Scientist: How does a small helical protein grip a surface that mixes greasy rings, exposed backbone and charges of both signs? That is the problem posed by this site on the NIF system FeS cluster assembly NifU C-terminal domain-containing protein from Mycobacteriaceae.

The target sequence is: MTPLLHPEVTEDPQTLRWVTDTGALPDGLADQLLADGTLTAVEIGQGEIRTRLAPGHTWTGAGPAVRTALFRALSTPSELRHQIAQLMAREVEPLVTSHGGTIRVISITDDVVNVALDGACGHCTLQARTLNSLVTKAIRARFPQIRAVRAVHVKEG

The starting minibinder, 68 residues long, is: SREYYIRMFRYTERLTLRFLSRQSRKVKRRYRRIVRNFERDQSEEGARRSLDDINELHDEIVWAEQDQ

In silico complex, binder last:
């Protein structure tokens, strides 16, 4: 189970709206989805992807293939990193900053998010453990495929 | 996580219910079986399987509705 991808009906019979928790697609995804002739348009918006079906196709027939293609594109490591970066900026960084710390994503390897969590006051081991637990909870609530969030000490530069 | 799968199941369950009154007896029975299985096994793996099941049903309903 990975990104949210949930189809919704629209007024246009040829267009299906896919609710998702991503704001961006990988470069070239639209071209890939258009290449086999199943879709005539792929449009990306805030929290949604709109797909327009080519004439001669039905959603019952084409839906599984379209879902699979979207799911694969949204599950790539670079897209996951972008989605986590958006969550970090919107929800996590304010929380960490309110506790006197800074945080940024360093890498995502084997479903582990490695972050630089620096309170400048790394003297508060209990506070650092509490912040890491809160950060882990926030990330895994939206990305359950993430096994752990690991804090590392890395100099900026 | 288990909590994520349960939350997403309830979300998709509610969205699917919006279409259910218009569905065939077969589809209604499938929906009820999925919900029953979910209520009977909310372990992490059970909830994950039930989420996959309700998502599949919801997809099929939406695709059929859009084709009409």

Colleague: The binder's helix 1 lies mainly along the target's N-terminal stretch. Its helix 3 runs from target H6 and P7 across to target W18 and W59. All structures and binding effects here come from computation, with nothing measured in the laboratory. Each design makes substitutions in the best binder so far, the incumbent, and is compared with it.

Scientist: What does N55E+W63Y, in helix 3, do?

Colleague: It is predicted to strengthen binding and becomes the incumbent. Binder W63 rests against target W18, W59, G63 and P64. Tyrosine keeps those partners, adds target P7 and L16, and hydrogen-bonds to the target G63 backbone, so the smaller ring may fit better. Binder N55 has no stable contact, while E55 just grazes target R67. Binder H58 loses its bond to the target P7 backbone. Since the substitutions arrive together, neither gets sole credit.

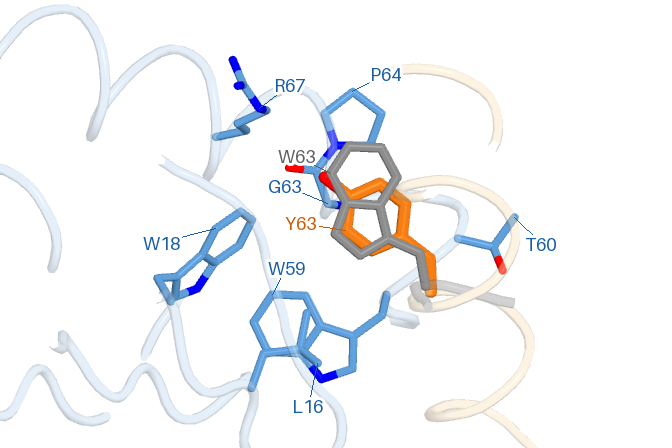
W63Y among target L16, W18, W59, G63 and P64, with the old side chain gray, the new one orange and target residues blue. In every panel, a dashed line is a polar contact in that particular model; the text counts only contacts that most of the models share.

Scientist: And Q66R, near the end of that helix?

Colleague: That ranks worse. Binder Q66 hydrogen-bonds to the backbone of target T10, D12 and T15. Arginine still lies against target V9, P13, L16 and W59, but keeps only the bond to T10. An amide both donates and accepts hydrogen bonds, which probably suits this loop better than a longer side chain that only donates.

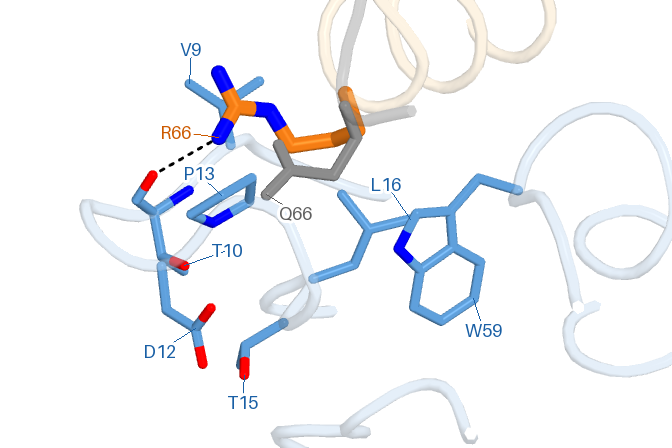
Q66R beside target T10, D12, P13 and T15.

Scientist: How does V62W, also in helix 3, fare?

Colleague: It ranks far worse. Binder V62 sits against target P7 and E8, whereas the tryptophan design cannot be placed reliably on the target. The large ring may simply lack room, though there are no new contacts to confirm that.

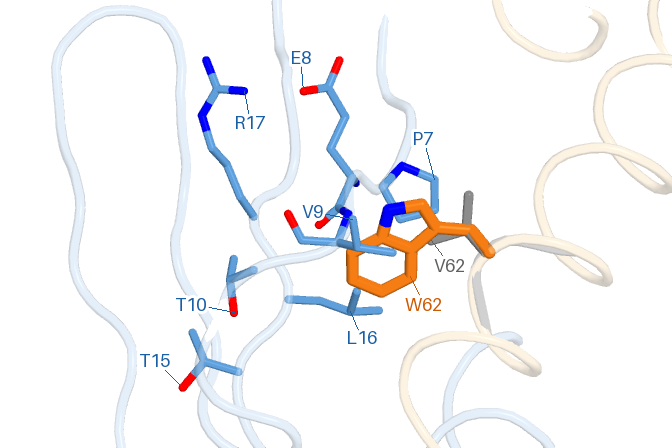
V62W overlaid on the earlier design's pose, near target P7, E8 and V9.

Scientist: What about Y63R+D67N?

Colleague: Predicted binding is much weaker, and no trustworthy arrangement emerges. In the incumbent, Y63 occupies a largely nonpolar patch, and D67 hydrogen-bonds to the backbone of target W59 and T60 at the start of a helix, a natural home for negative charge. Putting a cation in the patch or neutralizing the aspartate could each be costly.

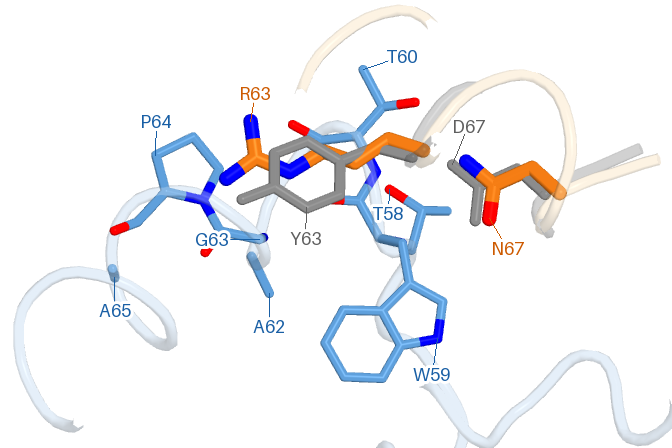
Y63R+D67N overlaid on the earlier design's pose, near target T58, W59, T60 and P64.

Scientist: Suppose helices 1 and 3 both change, with Y11W+Y63I?

Colleague: This design ranks far below the incumbent, and its placement is uncertain. It replaces binder Y11, which touches target L4 and hydrogen-bonds to target H6, along with the ring that meets target W18 and W59. Isoleucine is greasy but has neither a flat face nor a hydroxyl. Either substitution could be responsible.

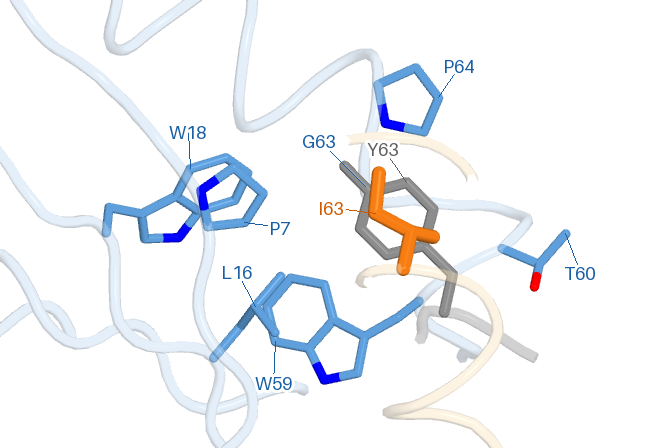
Y63I with target P7, L16, W18 and W59.

Scientist: What comes of Y4F+L15S, both in helix 1?

Colleague: The ranking is essentially unchanged, so the incumbent stays. Binder Y4 bonds to the target T2 backbone, while phenylalanine, lacking the hydroxyl, only brushes that residue. At binder position 15, a hydrogen bond to target H6 replaces packing against it. Binder H58 also gains a bond to H6, and binder Y11 loses its own. The gains and losses may roughly cancel.

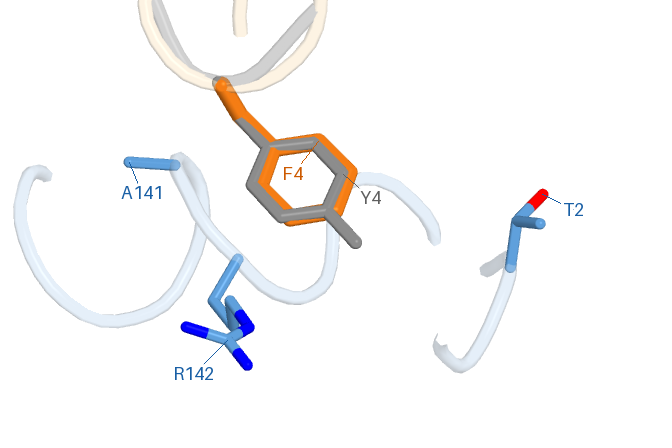
Y4F near target T2, A141 and R142, with the old binder overlaid on the new pose.

Scientist: And Y63V by itself?

Colleague: It is predicted to weaken binding. Valine touches only target W59 and T60, giving up target P7, L16, W18, G63 and P64, as well as the backbone hydrogen bond. It appears too short to span the patch.

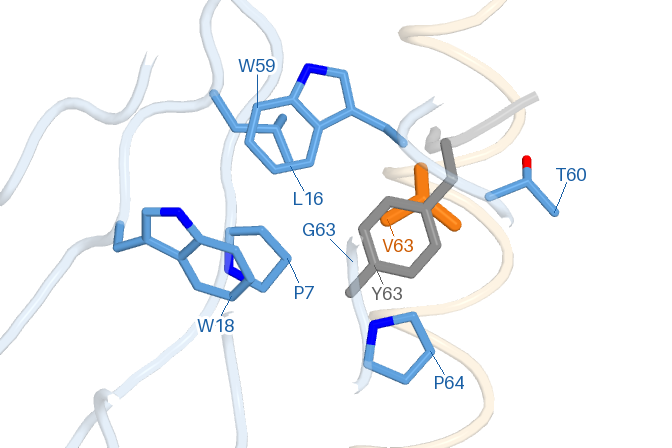
Y63V with target W18, W59, T60 and P64.

Scientist: Where does Y11R+Y63L land?

Colleague: It ranks worse. Leucine retains target W59, G63 and P64, but misses target P7, L16 and W18 and cannot make tyrosine's hydrogen bond. Binder R11 still touches target L4 and bonds to target H6, though it no longer packs against that histidine. Both positions lose packing, so the cost may be shared.

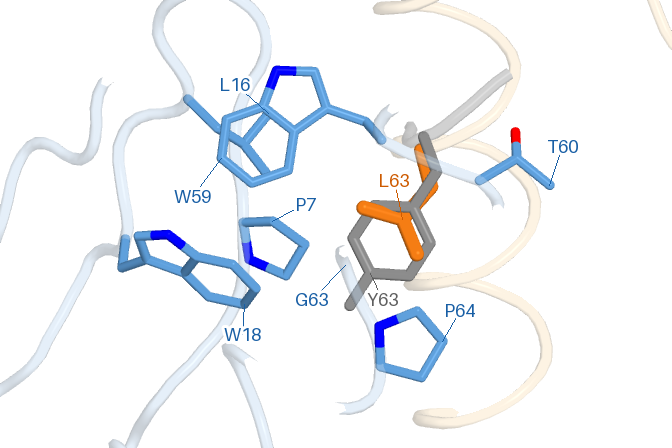
Y63L with target W18, W59, G63 and P64.

Scientist: What happens with H58Y, in helix 3?

Colleague: This one ranks better and is carried forward. Binder H58 lies against target H6 and P7. Tyrosine preserves that packing and adds hydrogen bonds to target E8 and the target P7 backbone. Its longer reach plausibly delivers a polar group to those partners while a ring stays against the strand.

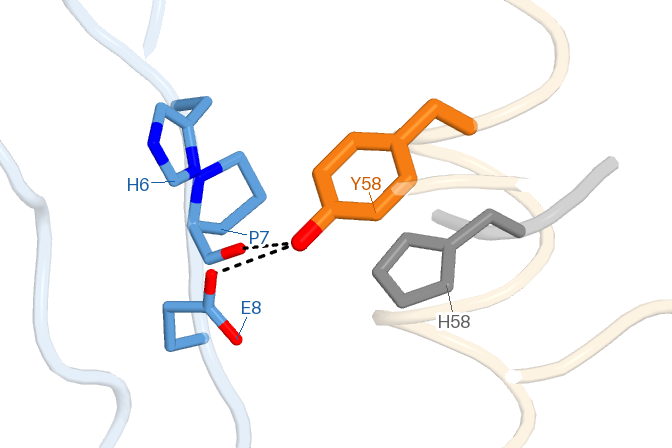
H58Y beside target H6, P7 and E8.

Scientist: How about E3P+L15Y, in helix 1?

Colleague: Binding is expected to weaken. Binder E3 has a glancing contact with target R147, and proline has no lasting one. Binder Y15 leans on target H6 much as leucine does. Nearby, target H6 trades its hydrogen bond with binder Y11 for one with binder Y58, and target E8 loses both its bond to Y58 and its salt bridge to binder R18. The bulkier residue may disturb this network, though proline's part cannot be separated.

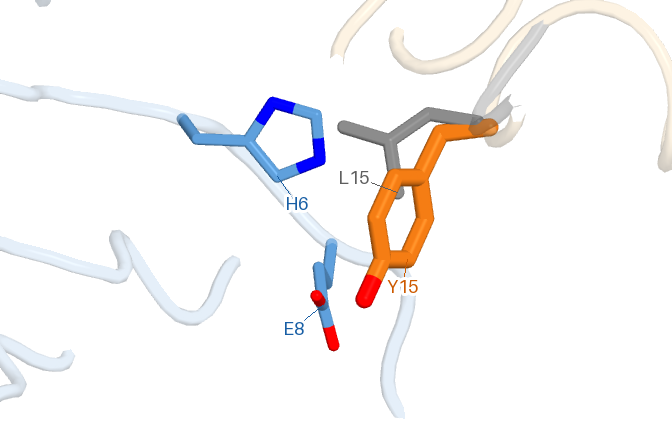
L15Y near target H6 and E8, with the old binder overlaid on the new pose.

Scientist: What is the effect of Y58L?

Colleague: The design ranks worse. Leucine only skims target H6, losing tyrosine's packing against target P7 and its bonds to that residue's backbone and to target E8. Hydrophobicity alone seems insufficient here.

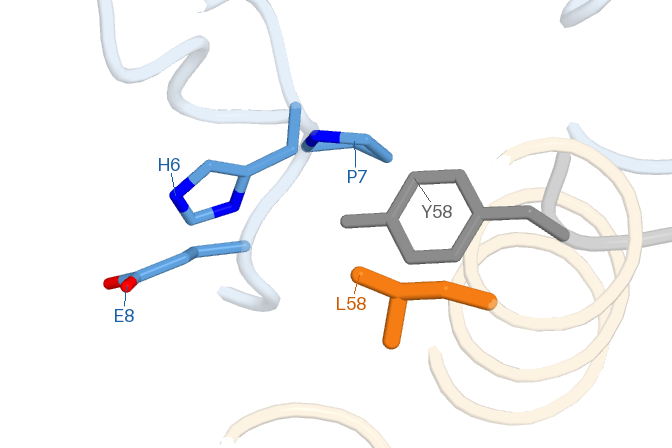
Y58L beside target H6, P7 and E8.

Scientist: And Y11W+V62M?

Colleague: That pair is predicted to weaken binding greatly. Binder W11 still touches target H6, but without tyrosine's hydrogen bond or its contact with target L4. Binder M62 keeps target P7 and lets go of target E8, which also loses its links to binder R18 and Y58. Both side chains grow, so crowding along the strand is one possible cause.

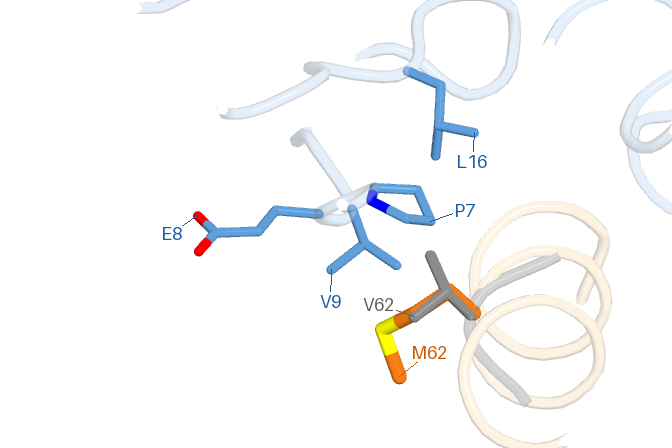
V62M with target P7, E8, V9 and L16.

Scientist: What does E65I+D67S do at the tip of helix 3?

Colleague: It ranks about level with the incumbent and is not kept. Isoleucine settles against target V9, which binder E65 hardly reaches. Serine preserves aspartate's hydrogen bonds to target W59 and T60 but loses its packing against target T58 and W59. A charge at binder position 67 may therefore be dispensable, unless the isoleucine is masking a loss.

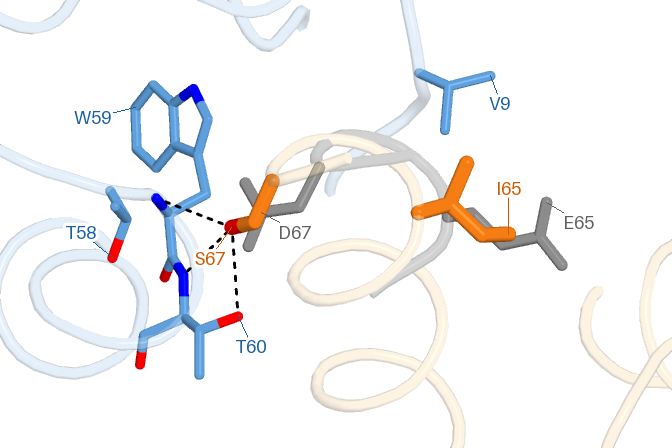
E65I+D67S with target V9, T58, W59 and T60.

Scientist: How does Y63S compare?

Colleague: It ranks far worse, with no dependable placement on the target. Serine has a hydroxyl but no ring to cover target L16, W18 and W59. As the only substitution, it suggests that the interface relies heavily on that ring's bulk and reach.

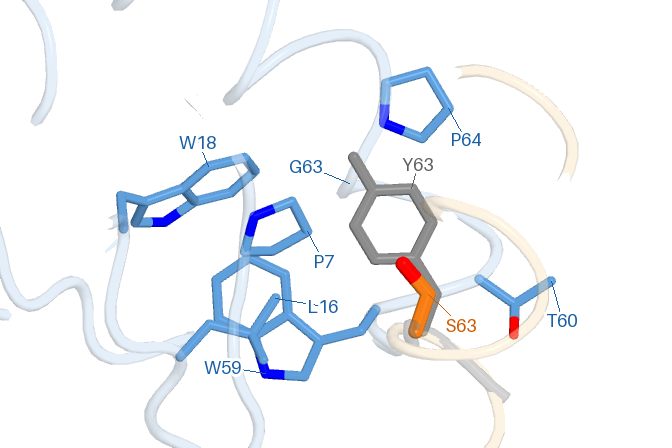
Y63S overlaid on the earlier design's pose, among target L16, W18, W59 and P64.

Scientist: What about Y4R+F19R, in helix 1?

Colleague: Predicted binding strengthens, making this the incumbent. Binder Y4 now rests against target T2 and Q145. Arginine there forms salt bridges with target D21 and D111, bonds to the T2 backbone, and touches target M1 and Q145. Binder F19 has no persistent contact, but R19 pairs with target E8, taking over from binder R18. Binder M8 also gains packing against target T2 and L4. Matching the target's acidic groups probably helps, though each arginine's share is unknown.

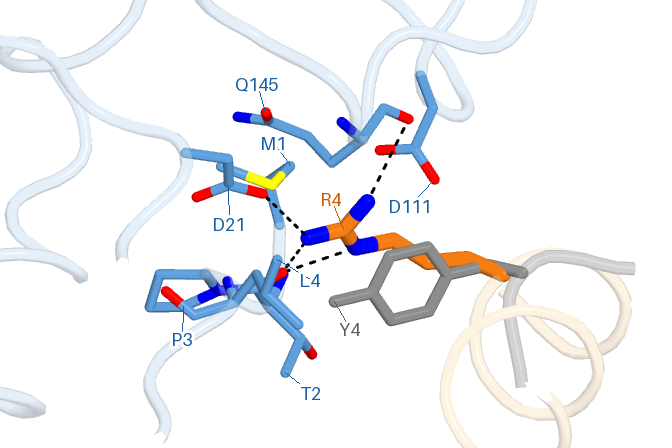
Y4R with target M1, T2, D21, D111 and Q145.

Scientist: And Y58M+V62H?

Colleague: It ranks much worse. Methionine keeps only the contact with target H6, losing tyrosine's hold on target P7 and E8. Binder H62 touches target P7 and E8 just as valine does, so the contacts reveal no penalty there. The visible losses are at binder position 58, but they may not explain the whole drop.

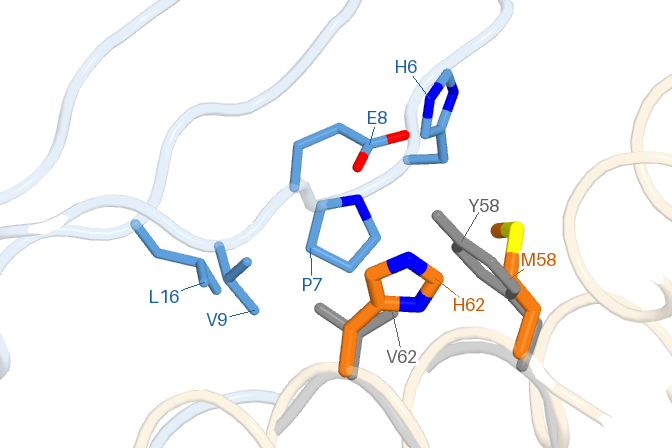
Y58M+V62H with target H6, P7, E8 and V9.

Scientist: What follows from E55D+V62K?

Colleague: The pair is predicted to weaken binding. Binder D55 keeps the salt bridge that E55 makes with target R67 in the incumbent. Lysine keeps valine's packing and adds a salt bridge to target E8, but binder R19 loses its own. The bonds from binder Y11 to target H6 and from binder Y58 to the target P7 backbone also disappear. The new charge pair may merely displace an existing one while unsettling its neighbours.

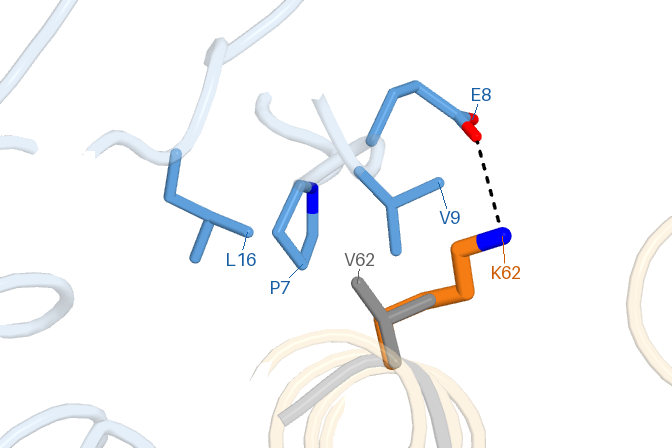
V62K with target P7, E8, V9 and L16.

Scientist: Which design stands best overall?

Colleague: The one carrying Y4R+F19R+N55E+H58Y+W63Y. It ranks far better than the start, and its interface is predicted with confidence.

Its sequence is: SRERYIRMFRYTERLTLRRLSRQSRKVKRRYRRIVRNFERDQSEEGARRSLDDIEELYDEIVYAEQDQ

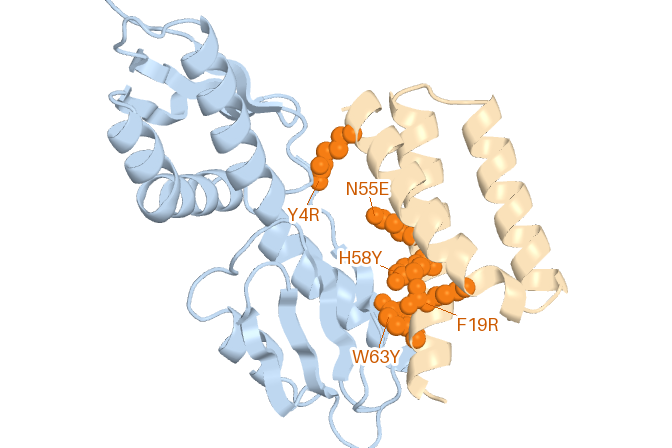
The whole final complex, with the target pale blue, the binder pale orange and side chains that differ from the start as orange spheres.

Scientist: So what does this target want from a binder?

Colleague: On helix 3, the predictions favor rings that both pack and hydrogen-bond: binder Y63 in the patch around target W18 and W59, and binder Y58 along target H6, P7 and E8. Between them they favor a compact valine at position 62. Binder Q66 supplies an amide for the target's loop backbone, and binder D67 bonds to the start of the target helix, a role serine may also fill.

Around that core, they favor complementary charges: binder R4 by target D21 and D111, binder R19 by target E8, and binder E55 and D59 by target R67, although none is assessed alone. Binder Y11 and L15 cover target H6.

They disfavor nonaromatic residues at binder positions 58 and 63, arginine at 66, and larger side chains at 62, where only tryptophan is assessed by itself. They also argue against gaining a new contact at the expense of the existing network around target H6, P7 and E8.